The starting design is a 73-residue minibinder of three helices, modelled against a DUF7674 family protein from Lactococcus taiwanensis. Its second helix makes most of the contacts, with the other two touching down on either side. All structures and binding outcomes here are predictions, with no experiment behind them.

Target: MINYDNANYVLINKFPKMREIYLEDEDYYEDLPYLFYESEFTPYIMKLIDTNSITQLKEVFEFIEKLLEMGDERLRTLVGVSVVESLFFENKFMENFEELSKLMGKHTLMEFHQCTDFKNRIENEQKK

Starting design: RRARRLLRFARRVLERTGDDAVRTPARRLLFVVRFYVRYAPRDPATAPDLLPLAEFWYGALQAAEEEEEEKEQ

The two are predicted to dock like this:
Amino acid sequence: MINYDNANYVLINKFPKMREIYLEDEDYYEDLPYLFYESEFTPYIMKLIDTNSITQLKEVFEFIEKLLEMGDERLRTLVGVSVVESLFFENKFMENFEELSKLMGKHTLMEFHQCTDFKNRIENEQKK
Amino acid sequence: RRARRLLRFARRVLERTGDDAVRTPARRLLFVVRFYVRYAPRDPATAPDLLPLAEFWYGALQAAEEEEEEKEQ
């Protein structure tokens, strides 16, 4: 079962580097999954992009898709905020979005489209 | 700056709330503040227009939190 309450657990069981980081500050991260995903998992993803680590990026986006598809609403919000929206504001990520989108499932793509839609709404309202 | 305090505040609300009514305005506030931090320095004429939007979502978040507290009493 995948939900918000075990979000940190499912992440560290899937990715050994994340487990290593988590265990160094377990008391700090255990009640702060937004912080852990944003401050550690998203930079890990950006590192994989920097090193063109395609196989590992496929694993990452399969994991993200599974959380969005099978997680509870609170977990989907966690992923949407701490991972998707964080990546959306990374220039280097968005510069490569066409290629990276080929690794994404439909739930992940929908999250990125929602970010674009909301950004466009903000920009259009400012013109008025 | 005030924007960074709003970022930390919205994130802390998201960490602690189990209430969808609180989570939605918190997520929207966070997005608007991230948008402001990212883009306002490049277009200063845009920055004043983003503050009312951030204040709107901050108010919505506070109202949702008050409603959540009343339910818990």

The binder's Phe31 and Phe35 rest on a largely hydrophobic patch formed by the target's Phe88, Phe89, Phe118 and Ile122. Alongside, the binder's Arg11, Arg27 and Arg34 form salt bridges with the target's Glu38, Glu85 and Glu111.

The first mutant puts leucine in place of the binder's Arg23, aspartate in place of Arg28, serine in place of Arg34 and lysine in place of Arg38. Its predicted hold on the target is much weaker, with no reliable pose. Serine cannot reproduce Arg34's bridges to the target's Glu38 and Glu85, a plausible cost, though the replacements cannot be separated.

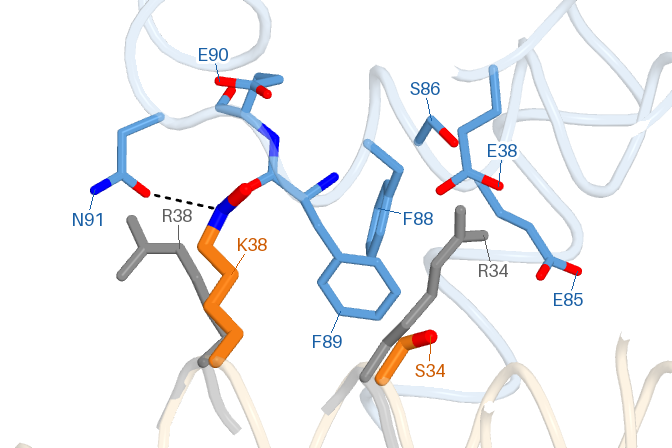
Ser34 and Lys38 near the target's Glu38, Glu85 and Phe89, with old side chains gray, new ones orange and target residues blue. Here and below, any dashes link polar atoms that lie close in one sampled model; only those that persist from model to model count as bonds in the text.

With tyrosine in place of Phe31, methionine in place of Val32 and leucine in place of Thr46, the computed strength of binding shrinks sharply, and docking becomes uncertain. Phe31 is surrounded by target residues including Phe88, Cys115 and Phe118, where an added hydroxyl may fit poorly.

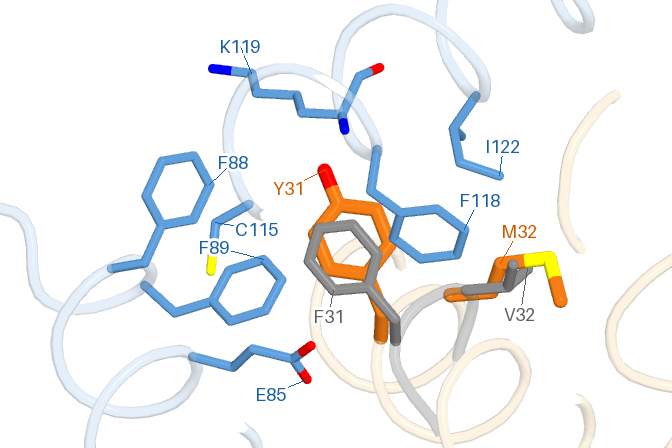
Tyr31 and Met32 with the target's Phe88, Phe89 and Phe118.

Next come isoleucine in place of Leu14 and glutamate in place of each of Thr17, Phe31 and Tyr39. Compared with the best design so far, this binder shows a large predicted loss of affinity and finds no convincing placement. Glu31 is a suspect, since it would bring negative charge among the target's aromatic rings and beside its Glu85.

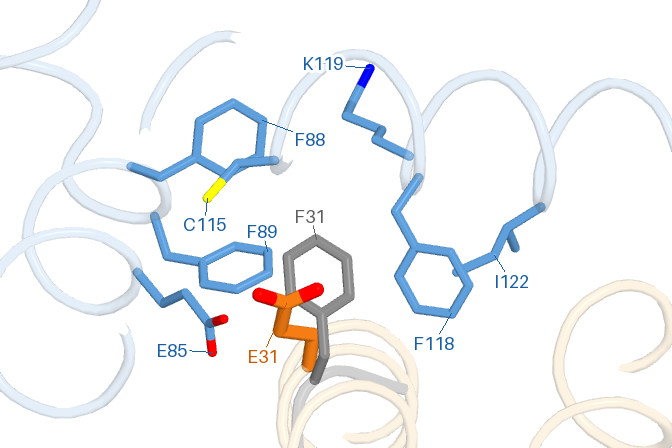
Glu31, overlaid on the earlier pose, near the target's Glu85, Phe89 and Phe118.

With lysine in place of Arg38 alone, predicted affinity is essentially unchanged. Lysine keeps the packing on the target's Phe89 and the hydrogen bonds to that residue's backbone and to Asn91. Either long, positive side chain seems to serve.

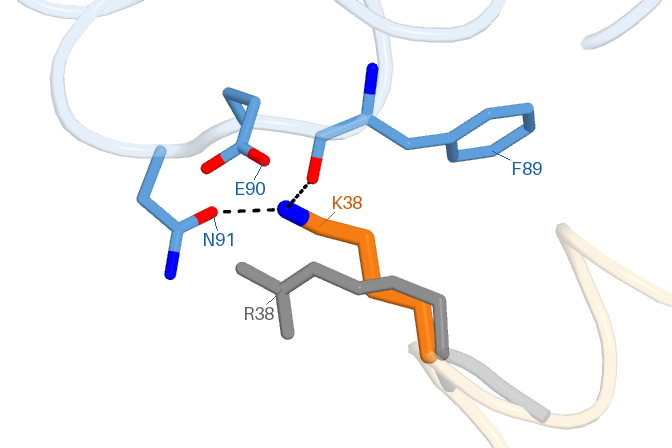
Lys38 beside the target's Phe89, Glu90 and Asn91.

Putting lysine in place of Arg12, methionine in place of Phe35 and histidine in place of Asp49 greatly helps modelled binding, and all three are carried forward. Met35 still packs on the target's Phe89, Lys119 and Ile122 but leaves Glu123, while His49 adds a hydrogen bond to the backbone of the target's Gln126. Position 12 makes no steady contact either way. Flexible methionine may fit better, or the new bond may matter; neither is tested alone.

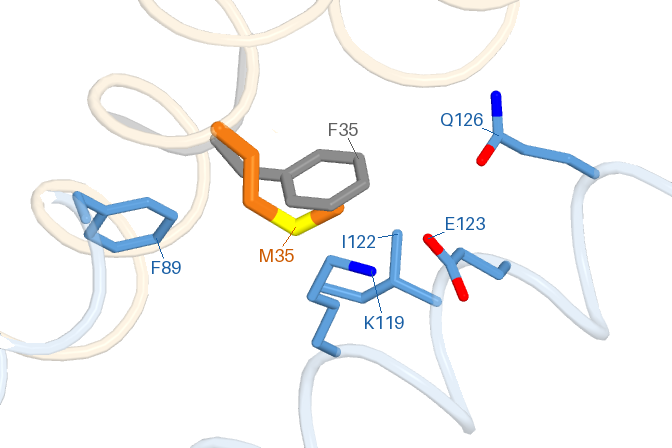
Met35 with the target's Phe89, Lys119, Ile122 and Glu123.

With serine in place of Asp20, the predicted hold is stronger, and the replacement stays. The aspartate sat close to the target's Glu73, like charge against like. Serine hardly touches that glutamate, which now forms a salt bridge with the binder's Arg23. Relief of repulsion is the likely explanation.

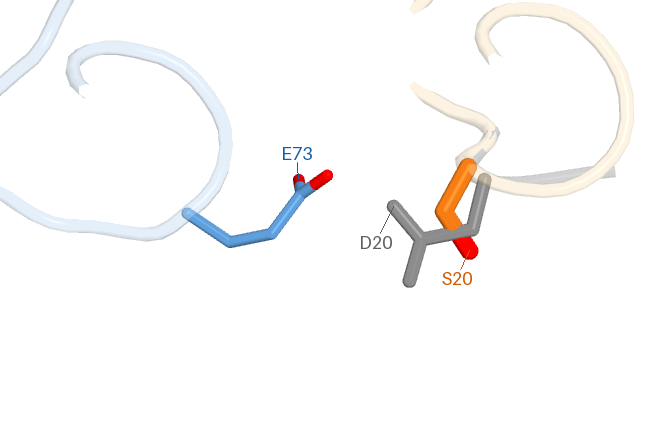
Ser20 near the target's Glu73.

With phenylalanine in place of Leu30, the computed strength of binding persists, and leucine is retained. The ring packs on the target's Val81, which leucine only grazed, but the binder's Arg34 loses its bridge to the target's Glu85. The two effects may cancel.

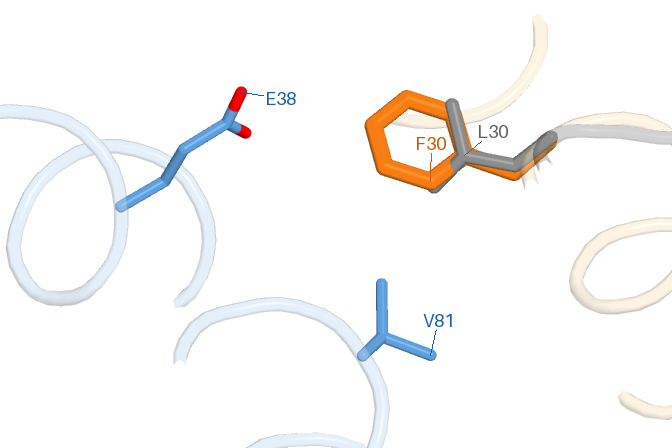
Phe30 with the target's Glu38 and Val81.

Another mutant has aspartate in place of Glu15, lysine in place of Arg28, tyrosine in place of Phe31 and valine in place of Leu50. Against the best design so far it shows a steep predicted loss of affinity, and no pose can be trusted. The replacements look conservative, but Tyr31 again brings a hydroxyl to the target's aromatic patch.

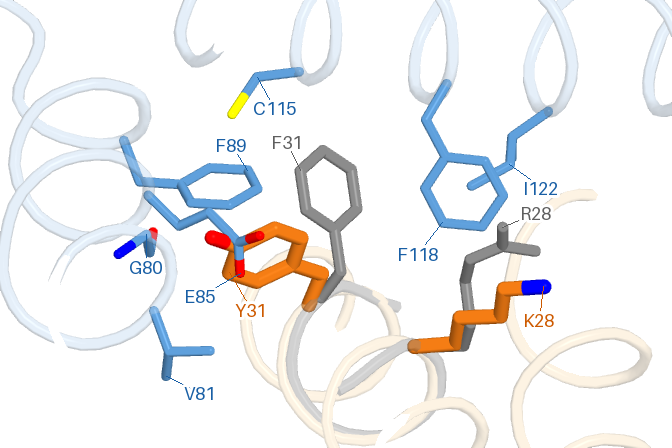
Tyr31 and Lys28, overlaid on the earlier pose, near the target's Phe89, Cys115 and Phe118.

With serine in place of Arg1, alanine in place of Glu15, leucine in place of Arg23 and lysine in place of Arg38, predicted affinity improves, making this the best design so far. Ala15 keeps a backbone hydrogen bond to the target's Arg74 but gives up glutamate's contacts around the target's Tyr34. Leu23 still packs on the target's Thr77, losing the Glu73 bridge but also an unfavorable closeness to Arg74, which may be a net benefit. Lys38 bonds to the target's Asn91, and Ser1 has no steady partner. No one replacement can be credited, but Leu23 and Lys38 are evidently tolerable, which shifts suspicion in the first mutant toward Asp28 and Ser34.

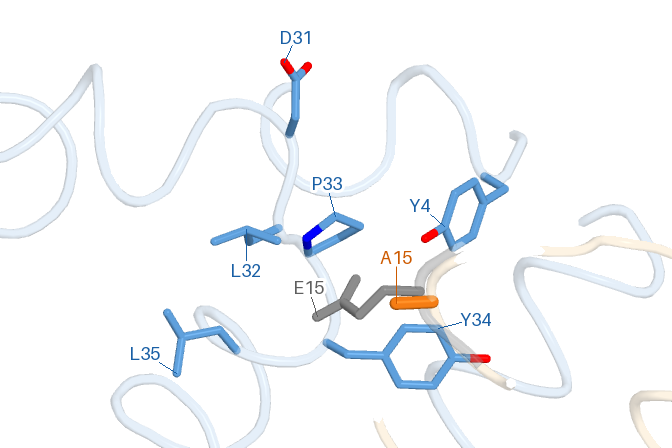
Ala15 near the target's Tyr4, Leu32, Tyr34 and Leu35.

Phenylalanine in place of Arg11 badly hurts modelled binding. The salt bridge to the target's Glu38 gives way to packing on that residue and on Leu32, Tyr34 and Leu35. The binder shifts, and its Leu14, Thr17 and Arg27 lose contacts with the target's Val81, Arg74 and Gly80, respectively. The new packing apparently cannot make up for the charge pair.

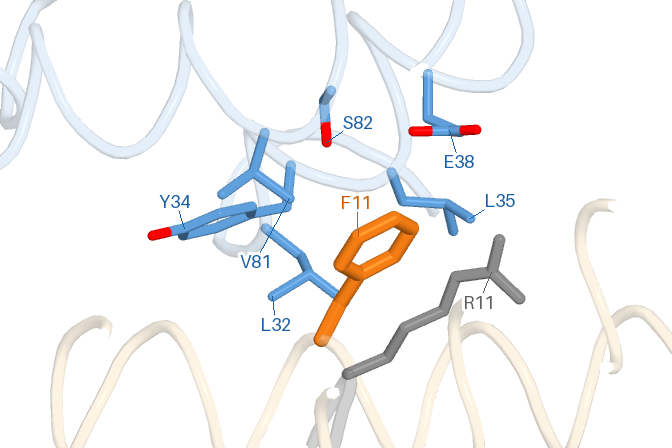
Phe11 with the target's Leu32, Tyr34, Leu35 and Glu38.

With glutamine in place of Arg11, methionine in place of Gly18, and phenylalanine and tyrosine in place of Leu23 and Phe31, respectively, the predicted hold is far weaker. Gln11 offers the target's Glu38 only a neutral hydrogen bond, and the pose shifts. Tyr31 lacks phenylalanine's contacts with the target's Phe88, Cys115 and Lys119. Met18 and Phe23 pack on the target's Arg74 and Thr77, seemingly without compensating.

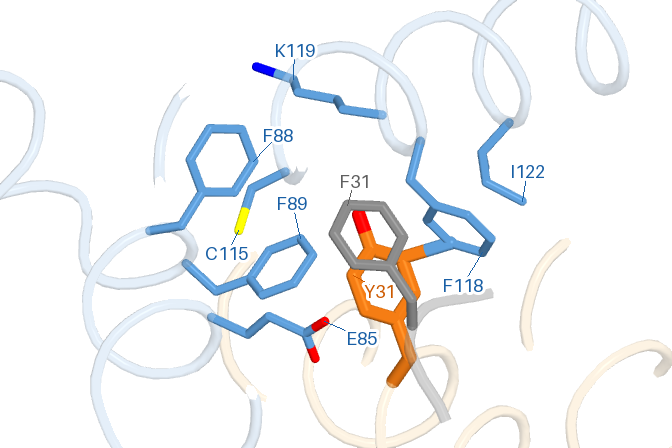
Tyr31 with the target's Phe88, Phe89, Cys115 and Phe118.

For the mutant with leucine in place of Arg28, tryptophan in place of Arg34 and arginine in place of Ala45, the computed strength of binding falls steeply, leaving no settled pose. Bulky, uncharged tryptophan cannot bridge the target's Glu38 and Glu85 as Arg34 does, which probably contributes.

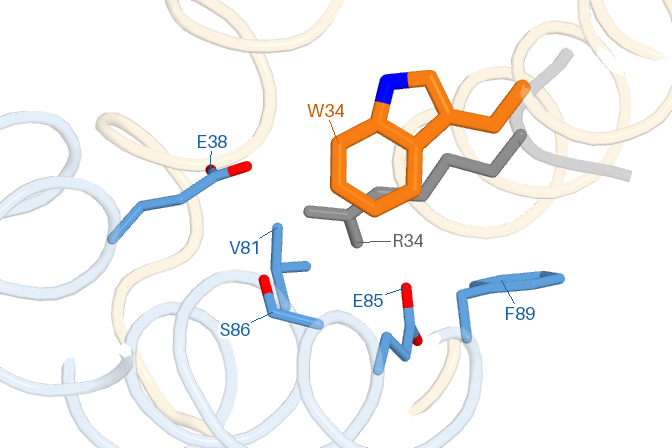
Trp34, overlaid on the earlier pose, near the target's Glu38, Glu85 and Ser86.

Compared with the best design so far, the binder with serine in place of Leu30 shows a large predicted loss of affinity and no dependable placement. Leucine only brushes the target's Val81, so the contacts do not explain this. Since phenylalanine was tolerated, hydrophobic bulk here may support the binder's own fold.

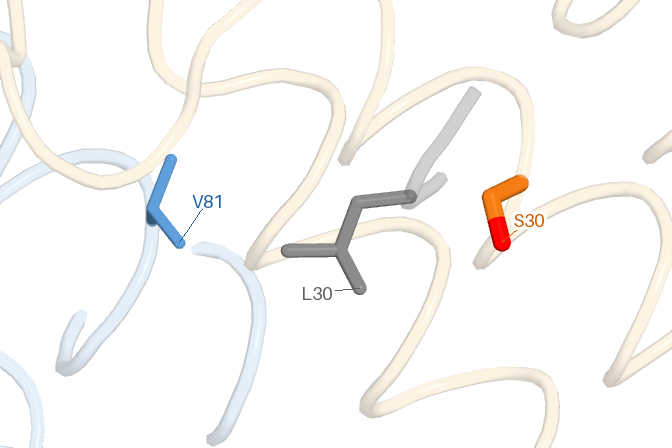
Ser30, overlaid on the earlier pose, near the target's Val81.

With phenylalanine in place of Arg11, glutamate in place of Ala45 and lysine in place of Glu72, predicted affinity is reduced. Phe11 packs on the target's Tyr34 and Glu38, again without the salt bridge, and the binder's Arg34 and Lys38 lose hydrogen bonds to the target's Ser86 and Phe89. Glu45 and Lys72 make no steady contact, so it is unclear why the drop is milder than with Phe11 alone.

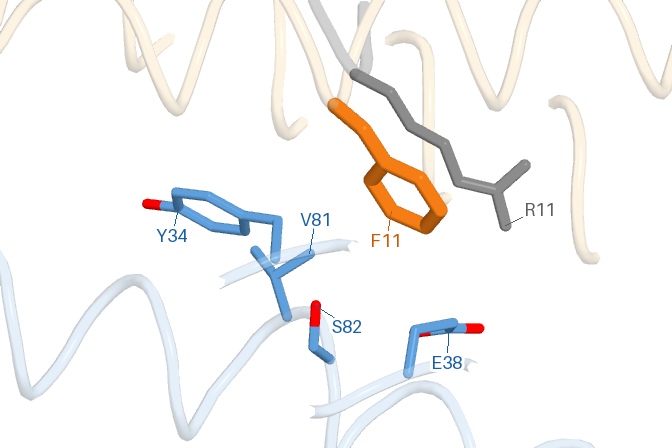
Phe11 with the target's Tyr34, Glu38 and Val81.

Histidine in place of Arg27 severely hurts modelled binding, and the pose becomes unreliable. Arginine lies across the target's Gly80 and Val81 and bridges its Glu85 and Glu111. Histidine, shorter and mostly neutral, probably lacks both the reach and the charge.

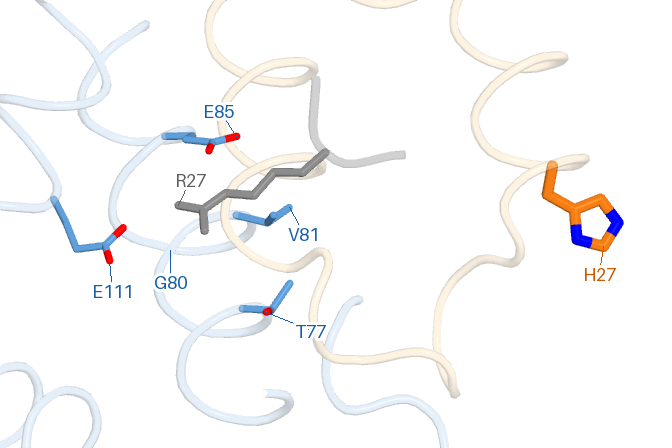
His27, overlaid on the earlier pose, near the target's Gly80, Glu85 and Glu111.

With histidine in place of Arg27, lysine in place of Pro52 and arginine in place of Glu66, the predicted hold is much weaker, again without a clear pose. Pro52 and Glu66 had no steady target contact, and positive charge there does not make up for His27.

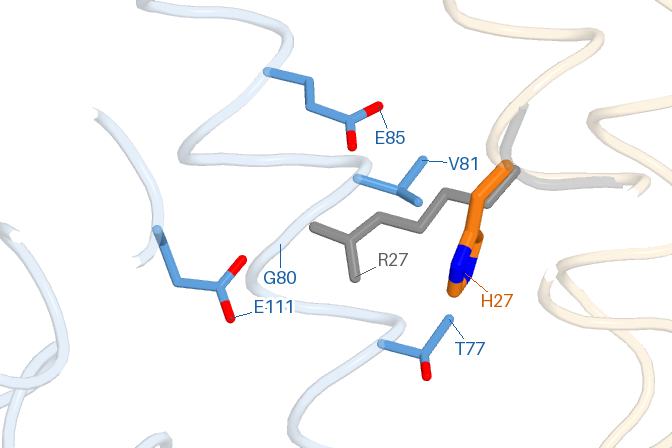
His27, overlaid on the earlier pose, with the target's Val81, Glu85 and Glu111.

For histidine in place of Arg27, serine in place of Leu30 and glutamate in place of Ala45, the computed strength of binding drops heavily, and placement is doubtful. His27 and Ser30 each did this alone, so little can be learned about Glu45.

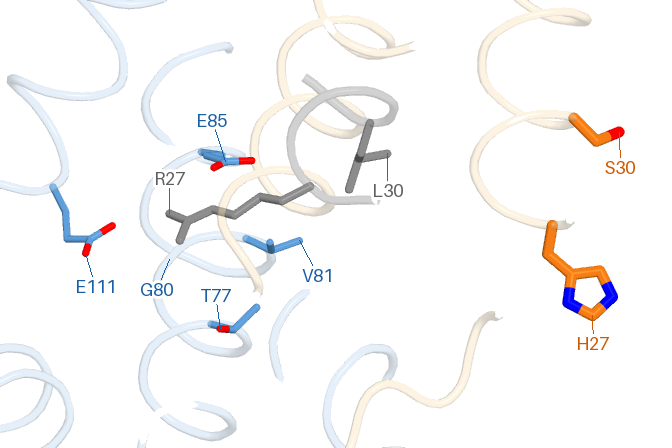
His27 and Ser30, overlaid on the earlier pose, near the target's Val81 and Glu85.

Compared with the best design so far, the binder with histidine in place of Arg27, asparagine in place of Arg34 and glutamine in place of Thr46 shows a major predicted loss of affinity, with no credible pose. Both arginines that paired with the target's Glu85 are gone, though His27 alone could account for the result.

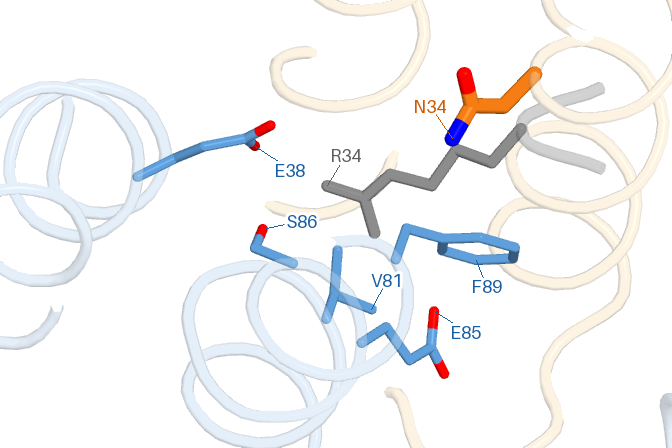
Asn34, overlaid on the earlier pose, near the target's Glu38, Glu85 and Ser86.

The best design overall carries Ser1, Lys12, Ala15, Ser20, Leu23, Met35, Lys38 and His49. It is predicted to bind far better than the start, with a confidently modelled interface.

Final design: SRARRLLRFARKVLARTGDSAVLTPARRLLFVVRMYVKYAPRDPATAPHLLPLAEFWYGALQAAEEEEEEKEQ

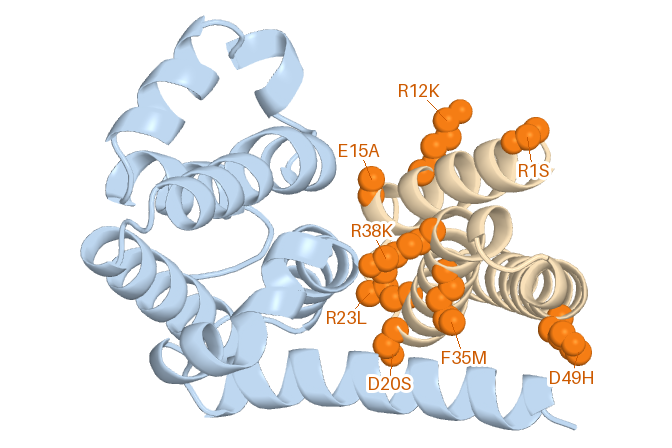
The final complex, target pale blue and binder pale orange, with side chains that differ from the start as orange spheres.

For this target, the predictions favor a hydrophobic center flanked by long, positive side chains. The binder's Arg11 and Arg27 have the clearest support, the former pairing with the target's Glu38 and the latter with its Glu85 and Glu111. Arg34 and Phe31 also appear to carry the interface, though they were only replaced in combination. Methionine at binder position 35 suits the target's Phe89 and Ile122, position 38 takes lysine or arginine, and position 30 needs hydrophobic bulk. At the edges, the favored design has neutral Ser20 by the target's Glu73, Leu23 on its Thr77 and His49 on its Gln126. The predictions argue against negative charge beside the target's Glu73, polar groups at binder positions 30 and 31, and trading the glutamate-bound arginines for neutral side chains, even ones that pack more extensively.